User: How can an antibody grip a stretch of β-strands where small and nonpolar residues lie among acidic and basic ones? Covering that surface means displacing water without leaving buried charges unpaired. The target is a DUF440 family protein, and the binder is an antibody Fv.

Target: MSVNIDLAFTVTDVADEAQALDIVRALEELLREENILPQVSLGVARDDDGAYFVSGESDFPLGISRFYLWRPHFEGLFAMTVEEVAADAKPKIDWGYPDEEY

Starting design: VH: QVQLVQSGAEVKKPGSSVKVSCKASGGSFDAYAISWVRQAPGQGLEYLGWIKIIFDKTKYNEKFKGRVTITADKSTSTAYMELSSLRSEDTAVYYCARGGGPFPFDSDDLEYWGQGTMVTVSS VL: DVVMTQSPLSLPVTLGQPASISCRSSQSLLRSDGSNYLYWFQQRPGQSPRRLIYKASNRDSGVPDRFSGSGSGTDFTLKISRVEAEDVGVYYCMQSIQGLPTFGQGTKLEIK

This is the structural model for those sequences.
């Protein structure tokens, strides 16, 4: 049974643009392996202080089978993927549940 | 100090179009969403739509059914809102606004506002 | 669509007295992160709106501490502990929980 979810994320405390691009490429590989890459937009941006960061979100709700089992697996892989490229970087994920009322 | 500076007042005839600009300065442009909100004379605030600039992704209020087009030009740090097929009911002050946090987090909470652009639609 | 309902729509207040504005949403604004996606704006006569309160209870920088926000779920309140002449204007609540943000109708605060 699939659950519709919204995915949003950032990776901050990135050293420079080159490291941000390396993180994007690694996360694209993760998203591809999890069969959601075509449904996610991500890229490099600069904050108001000029610091580079990675930003991404799902383009429309993702249908994920067994989401509550999958979520901790994906969160762990996301954190590990970022750490392997940028040990000091800080990943953050936010989940939305558009089928639920809050 | 983030600033949003909008284009000047416009007087338009029914059936025509208007394009309002919103130039951002003092912060990042592409990391945020720019929202458009209007206020008819003596009335409340009405949300028109937004653009997420990094992804060139838009969302519109269905009330306007394709009459609103929101675009951005990264090279000039300027967002635009175009409203077509103008009616007298479209007479309003049009505001641009930006969220306080870089998206995807807290990008539509309208912390910074432009000065407003009066659009008058009359025969 | 989330409907935001404010009361009262008109609020005459004596200088130095407290004021309270209610905002009710048609569905909960509380997300799983524990935050209520509810915001308060002030629009002084002839000016652009200014955000006062974000996420129900957090004052923006430069907002006097006589302003406070409270509430959770569907019922929210903006309070001014002692109204000053500069507080005249229209106050709006807004939600950003899902879809496009929507505003309440506004509450016009006037000095008696």

Advisor: All structures and binding outcomes here are computed predictions, not experimental measurements. Each candidate is compared with the template, the best design so far. Residues are numbered sequentially along each chain, not by an antibody scheme.

User: Heavy-chain K57 forms salt bridges with target E57 and D59. What does K57→L do?

Advisor: It is predicted to diminish binding. Leucine only grazes target D59, and the likely cost is the loss of a positive partner for both acids.

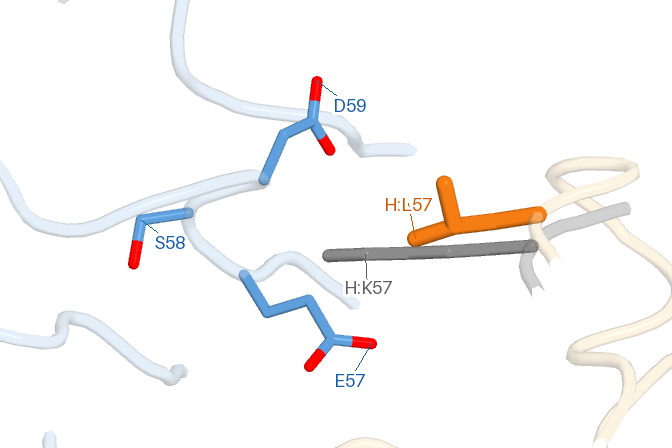
Heavy-chain K57→L beside target E57, S58 and D59, with the old side chain gray, the new one orange and target residues blue. In every panel, a dashed line is a polar contact in that particular model; the description keeps to bonds found in a majority of the models.

User: What about light-chain L30→I, where leucine has no consistent contact with the target?

Advisor: Predicted binding is about the same, so the template stays. Isoleucine finds no lasting contact either, though light-chain S32 gains a hydrogen bond to target D94.

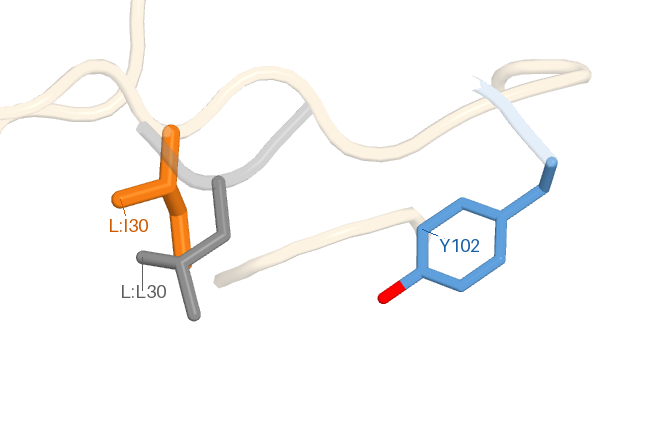
Light-chain L30→I, shown with target Y102.

User: Light-chain S28 also lacks a regular partner. How does S28→W fare?

Advisor: The prediction hardly moves, and serine stays. Tryptophan rests against target Y102, but that loop contact apparently adds little.

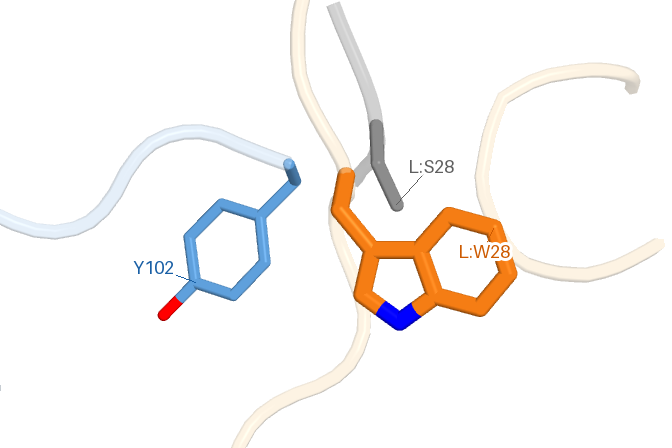
Light-chain S28→W near target Y102.

User: In CDR-H3, heavy-chain F105 lies against target A8, F9, T10, K92 and D94. What happens with F105→L?

Advisor: Binding is predicted to hold roughly level, and the mutation is not kept. Leucine retains only target A8 and D94, and light-chain R31 loses its salt bridge to target D94. The contacts don't explain why those losses are tolerated.

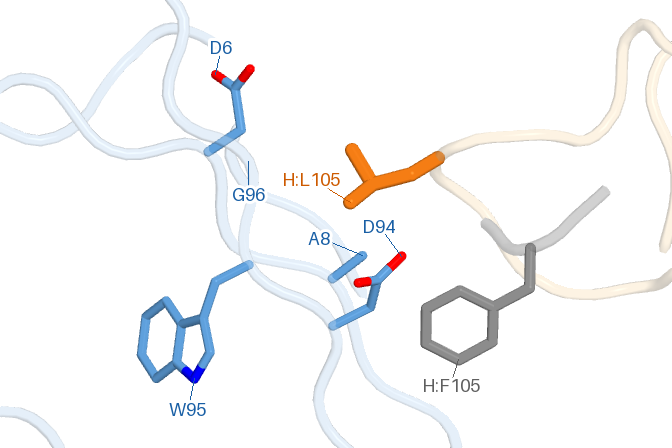
Heavy-chain F105→L, with the old binder overlaid on the new pose, near target A8, D94 and W95.

User: Heavy-chain A31 in CDR-H1 touches target F53. What does A31→I give?

Advisor: This candidate is predicted to diminish binding sharply. It cannot be placed reliably on the target, so its contacts are unknown. The branched side chain may need more room than the site offers.

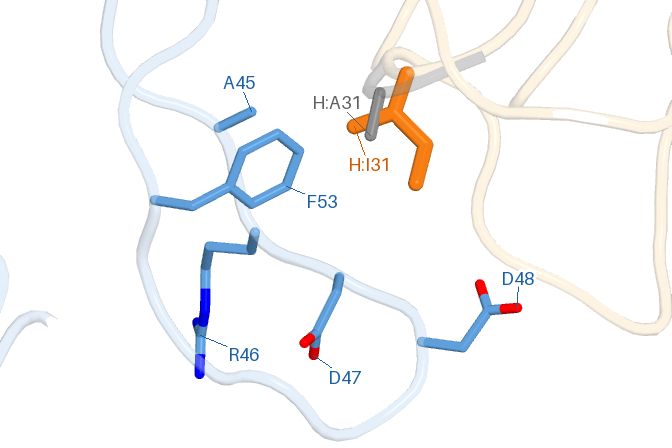
Heavy-chain A31→I with target A45 through D48 and F53.

User: Heavy-chain S28 hydrogen-bonds to the backbone of target R46, touches target D47, and makes a backbone hydrogen bond to target D48. What about S28→K?

Advisor: The mutation is predicted to diminish binding. Lysine keeps the bond to target D48 but loses the one to target R46, lying against that arginine instead. Light-chain R31 also loses its salt bridge to target D94. The missing hydrogen bond and the neighboring positive charges are plausible causes.

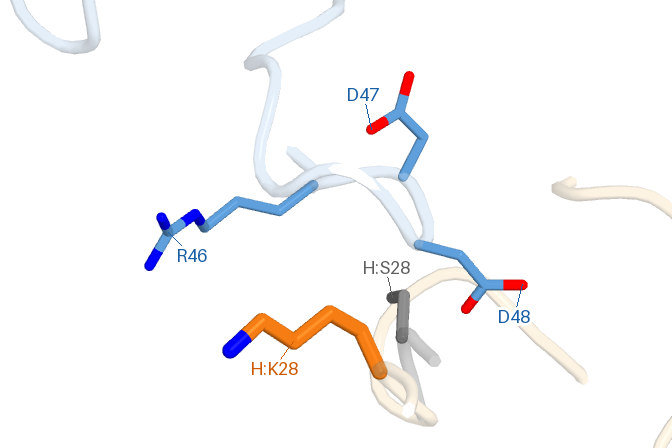
Heavy-chain S28→K beside target R46, D47 and D48.

User: In CDR-H2, heavy-chain F55 covers target S41, L42 and E57. How does F55→I compare?

Advisor: Predicted binding is greatly diminished. Isoleucine reaches target S41 and E57 but not L42, while heavy-chain F103 adds contact with target S55. A branched side chain probably covers these strands less well than a flat ring.

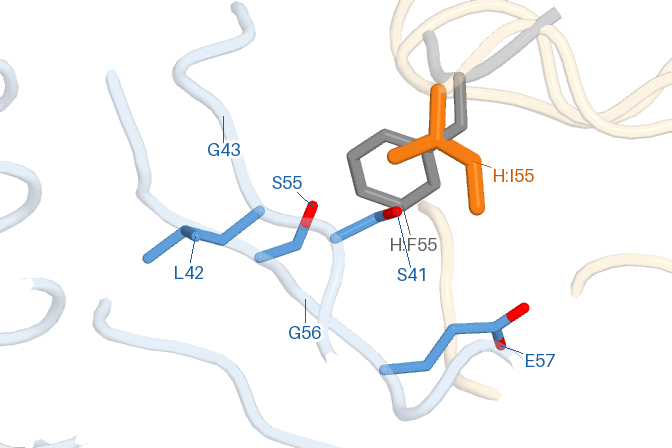
Heavy-chain F55→I with target S41 through G43 and S55 through E57.

User: What about heavy-chain A31→G, removing the methyl group from the residue that meets target F53?

Advisor: It is predicted to boost binding, and this candidate becomes the template. Glycine only brushes target A45, R46 and F53, but heavy-chain Y32 gains contact with target D47 and a hydrogen bond to the backbone of target D48. Less bulk, or greater backbone freedom, may let the loop settle closer.

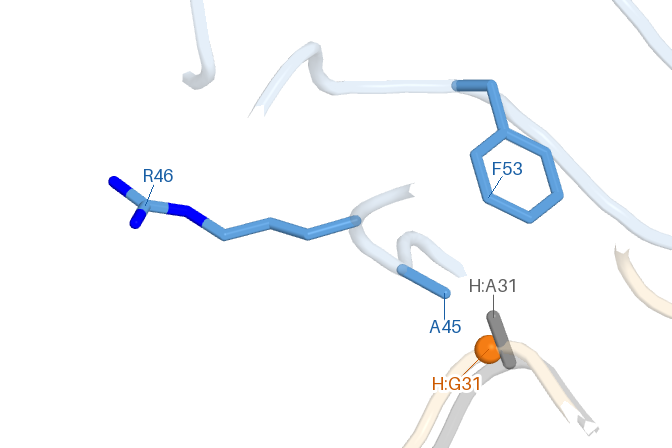
Heavy-chain A31→G near target A45, R46 and F53.

User: Heavy-chain I54 sits against target G43 and A45. What does I54→L do on this template?

Advisor: This mutation is predicted to boost binding too, and it joins heavy-chain G31 in the template. Leucine contacts target G43 and V44. The two side chains are isomers, so moving the branch one carbon outward probably improves the fit to this strand.

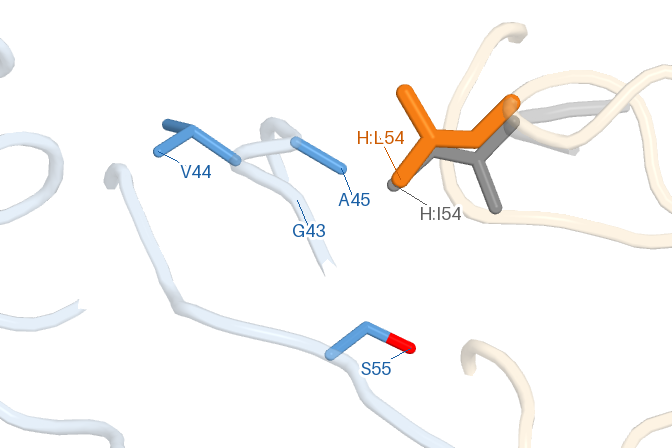
Heavy-chain I54→L with target G43, V44, A45 and S55.

User: Heavy-chain P104 now rests on target A8 and F9. What follows from P104→K?

Advisor: Diminished binding is predicted. Lysine has no stable partner. Heavy-chain F103 gains contact with target T10 but loses its backbone hydrogen bond to target S55, and heavy-chain F105 leaves target F9 and T10. Proline's restricted backbone may hold both neighbors in position.

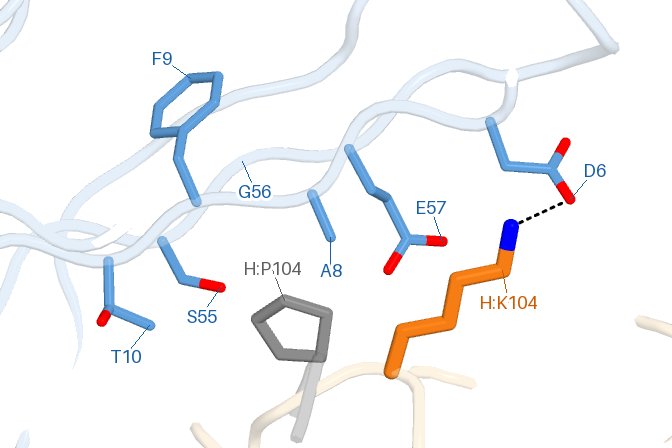
Heavy-chain P104→K near target A8, F9, T10 and S55.

User: And heavy-chain F55→N, where the template's ring meets target S41 and L42?

Advisor: Asparagine is predicted to diminish binding severely. It scarcely reaches target S41 and E57, although heavy-chain L54 and F103 gain contact with target S55, and the latter with target E57. A short polar amide likely cannot replace the ring's broad nonpolar face.

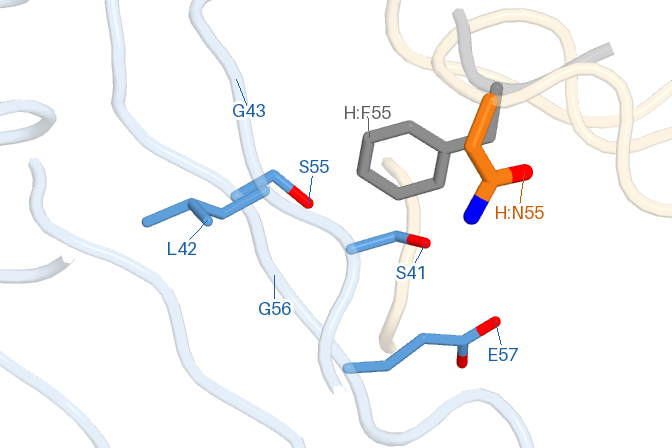
Heavy-chain F55→N beside target S41, L42, S55 and E57.

User: Heavy-chain Y32 lies against target D47 and D48 and hydrogen-bonds to the latter, including its backbone. What does Y32→K change?

Advisor: Predicted binding is essentially unchanged, so tyrosine stays. Lysine forms a salt bridge with target D48, which may offset the lost bonds. Heavy-chain F55 also gains target G56, and heavy-chain P104 trades target F9 for E57.

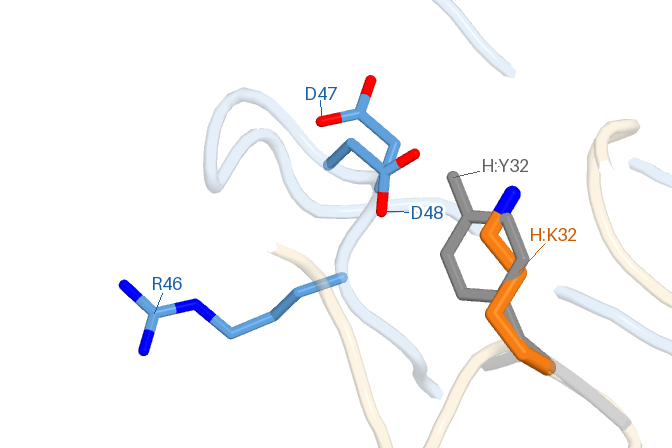
Heavy-chain Y32→K with target R46, D47 and D48.

User: How about heavy-chain F55→M, again replacing the ring over target S41 and L42?

Advisor: It is predicted to diminish binding by a wide margin. Methionine touches the same residues, so the contacts alone don't explain it. Together with isoleucine and asparagine, it suggests that a flat, rigid ring matters here.

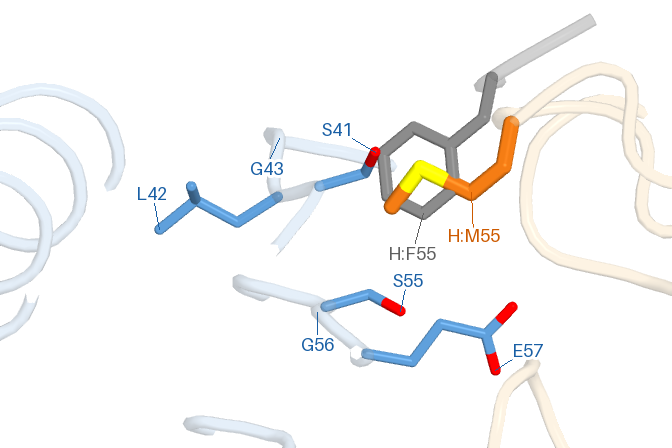
Heavy-chain F55→M near target S41, L42, G43 and E57.

User: Heavy-chain L54 contacts target G43 and V44. What is the result of L54→F?

Advisor: The prediction is for much diminished binding. Phenylalanine keeps both partners, so no lost contact accounts for this. Its ring may be too bulky to sit comfortably against the strand.

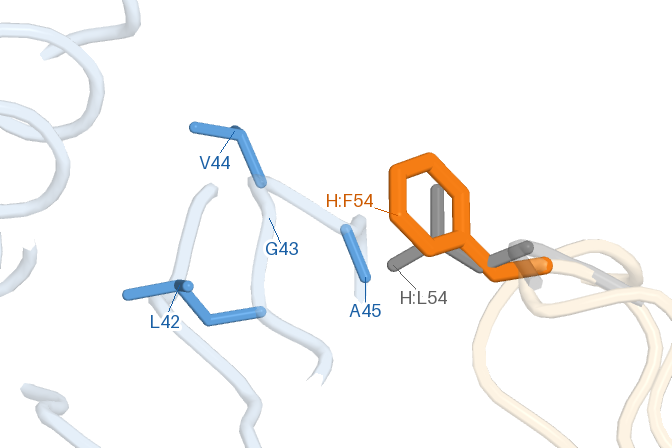
Heavy-chain L54→F along target L42 through A45.

User: What does heavy-chain S28→R do, given serine's hydrogen bonds to target R46 and D48 and its contact with target D47?

Advisor: Arginine is predicted to diminish binding. It touches target R46 and D47 and keeps the backbone bond to target D48, while light-chain Q27 and Q98 gain contact with target Y102. Like lysine, it replaces the hydrogen bond to target R46 with a nearby like charge, the probable penalty.

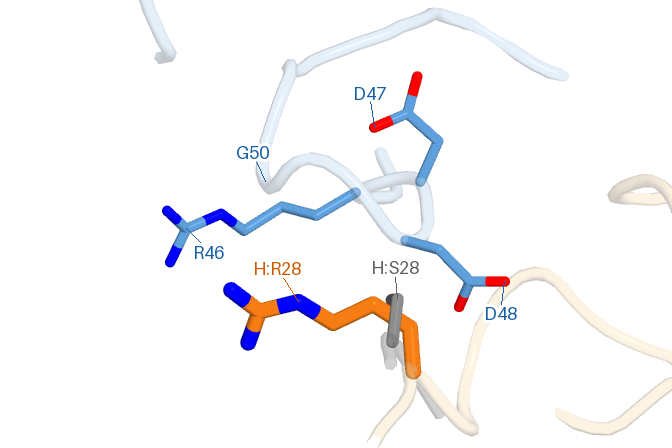
Heavy-chain S28→R beside target R46, D47, D48 and G50.

User: Heavy-chain G31 just skims target A45, R46 and F53. What about G31→W?

Advisor: This mutation is predicted to diminish binding steeply, and no dependable bound arrangement emerges. As with isoleucine here, crowding is the likely reason.

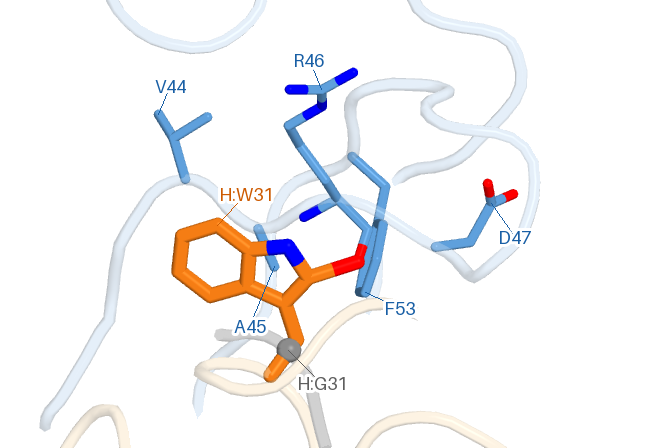
Heavy-chain G31→W with target V44 through D47 and F53.

User: Light-chain S32 makes glancing contact with target W95. How does S32→D fare?

Advisor: Little change in binding is expected, and the template stands. Aspartate merely grazes target Y97, suggesting a peripheral position.

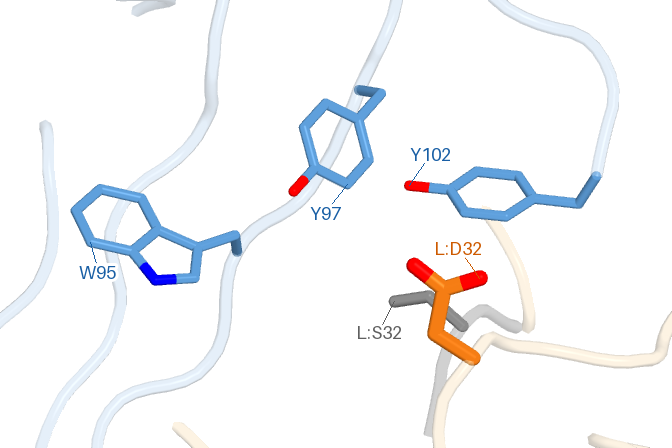
Light-chain S32→D near target W95, Y97 and Y102.

User: And heavy-chain L54→W, in place of the leucine on target G43 and V44?

Advisor: Tryptophan is predicted to diminish binding greatly. It meets the same residues, and heavy-chain P104 adds contact with target E57. As with phenylalanine, excess bulk is a reasonable inference, though the contacts don't establish it.

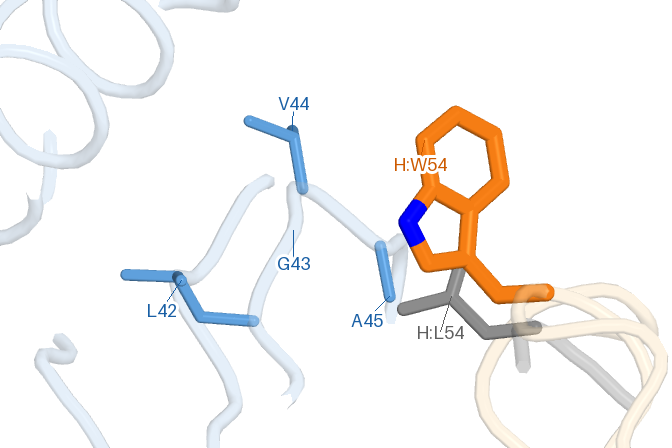
Heavy-chain L54→W along target L42 through A45.

User: Which design is best overall?

Advisor: The candidate carrying heavy-chain A31→G and I54→L. Together they are predicted to boost binding far above the start, with a confidently modelled interface.

Final design: VH: QVQLVQSGAEVKKPGSSVKVSCKASGGSFDGYAISWVRQAPGQGLEYLGWIKILFDKTKYNEKFKGRVTITADKSTSTAYMELSSLRSEDTAVYYCARGGGPFPFDSDDLEYWGQGTMVTVSS VL: DVVMTQSPLSLPVTLGQPASISCRSSQSLLRSDGSNYLYWFQQRPGQSPRRLIYKASNRDSGVPDRFSGSGSGTDFTLKISRVEAEDVGVYYCMQSIQGLPTFGQGTKLEIK

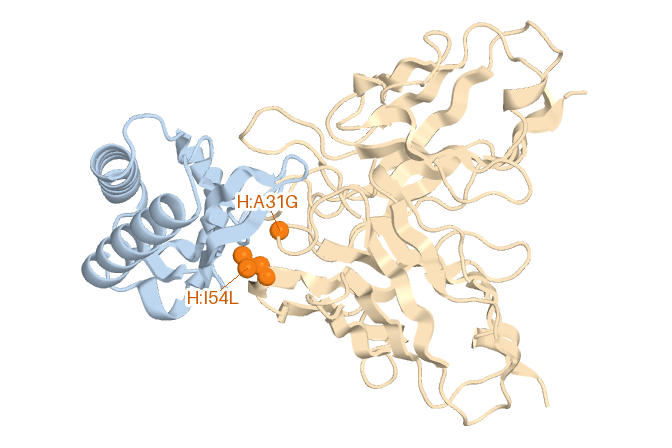
The whole final complex, with the target pale blue, the binder pale orange and side chains that differ from the start as orange spheres.

User: What does this target want from a binder?

Advisor: The predictions favor a close fit along its strands. On the heavy chain, that means glycine at 31 near target F53, leucine at 54 over target G43 and V44, phenylalanine at 55 over target S41 and L42, and proline at 104 against target A8 and F9.

Around these, they favor matched polar groups: heavy-chain K57 for target E57 and D59, and heavy-chain S28 for the backbone of target R46. Target D48 accepts tyrosine or lysine at heavy-chain 32. Heavy-chain K52 and R98 also form salt bridges, though no mutation tests them. Heavy-chain 105 tolerates leucine, and the light-chain mutations tried make little difference.

The predictions argue against bulk at heavy-chain 31, aromatic rings at 54, positive charge at 28, and giving up the ring at 55, the charge at 57 or the proline at 104.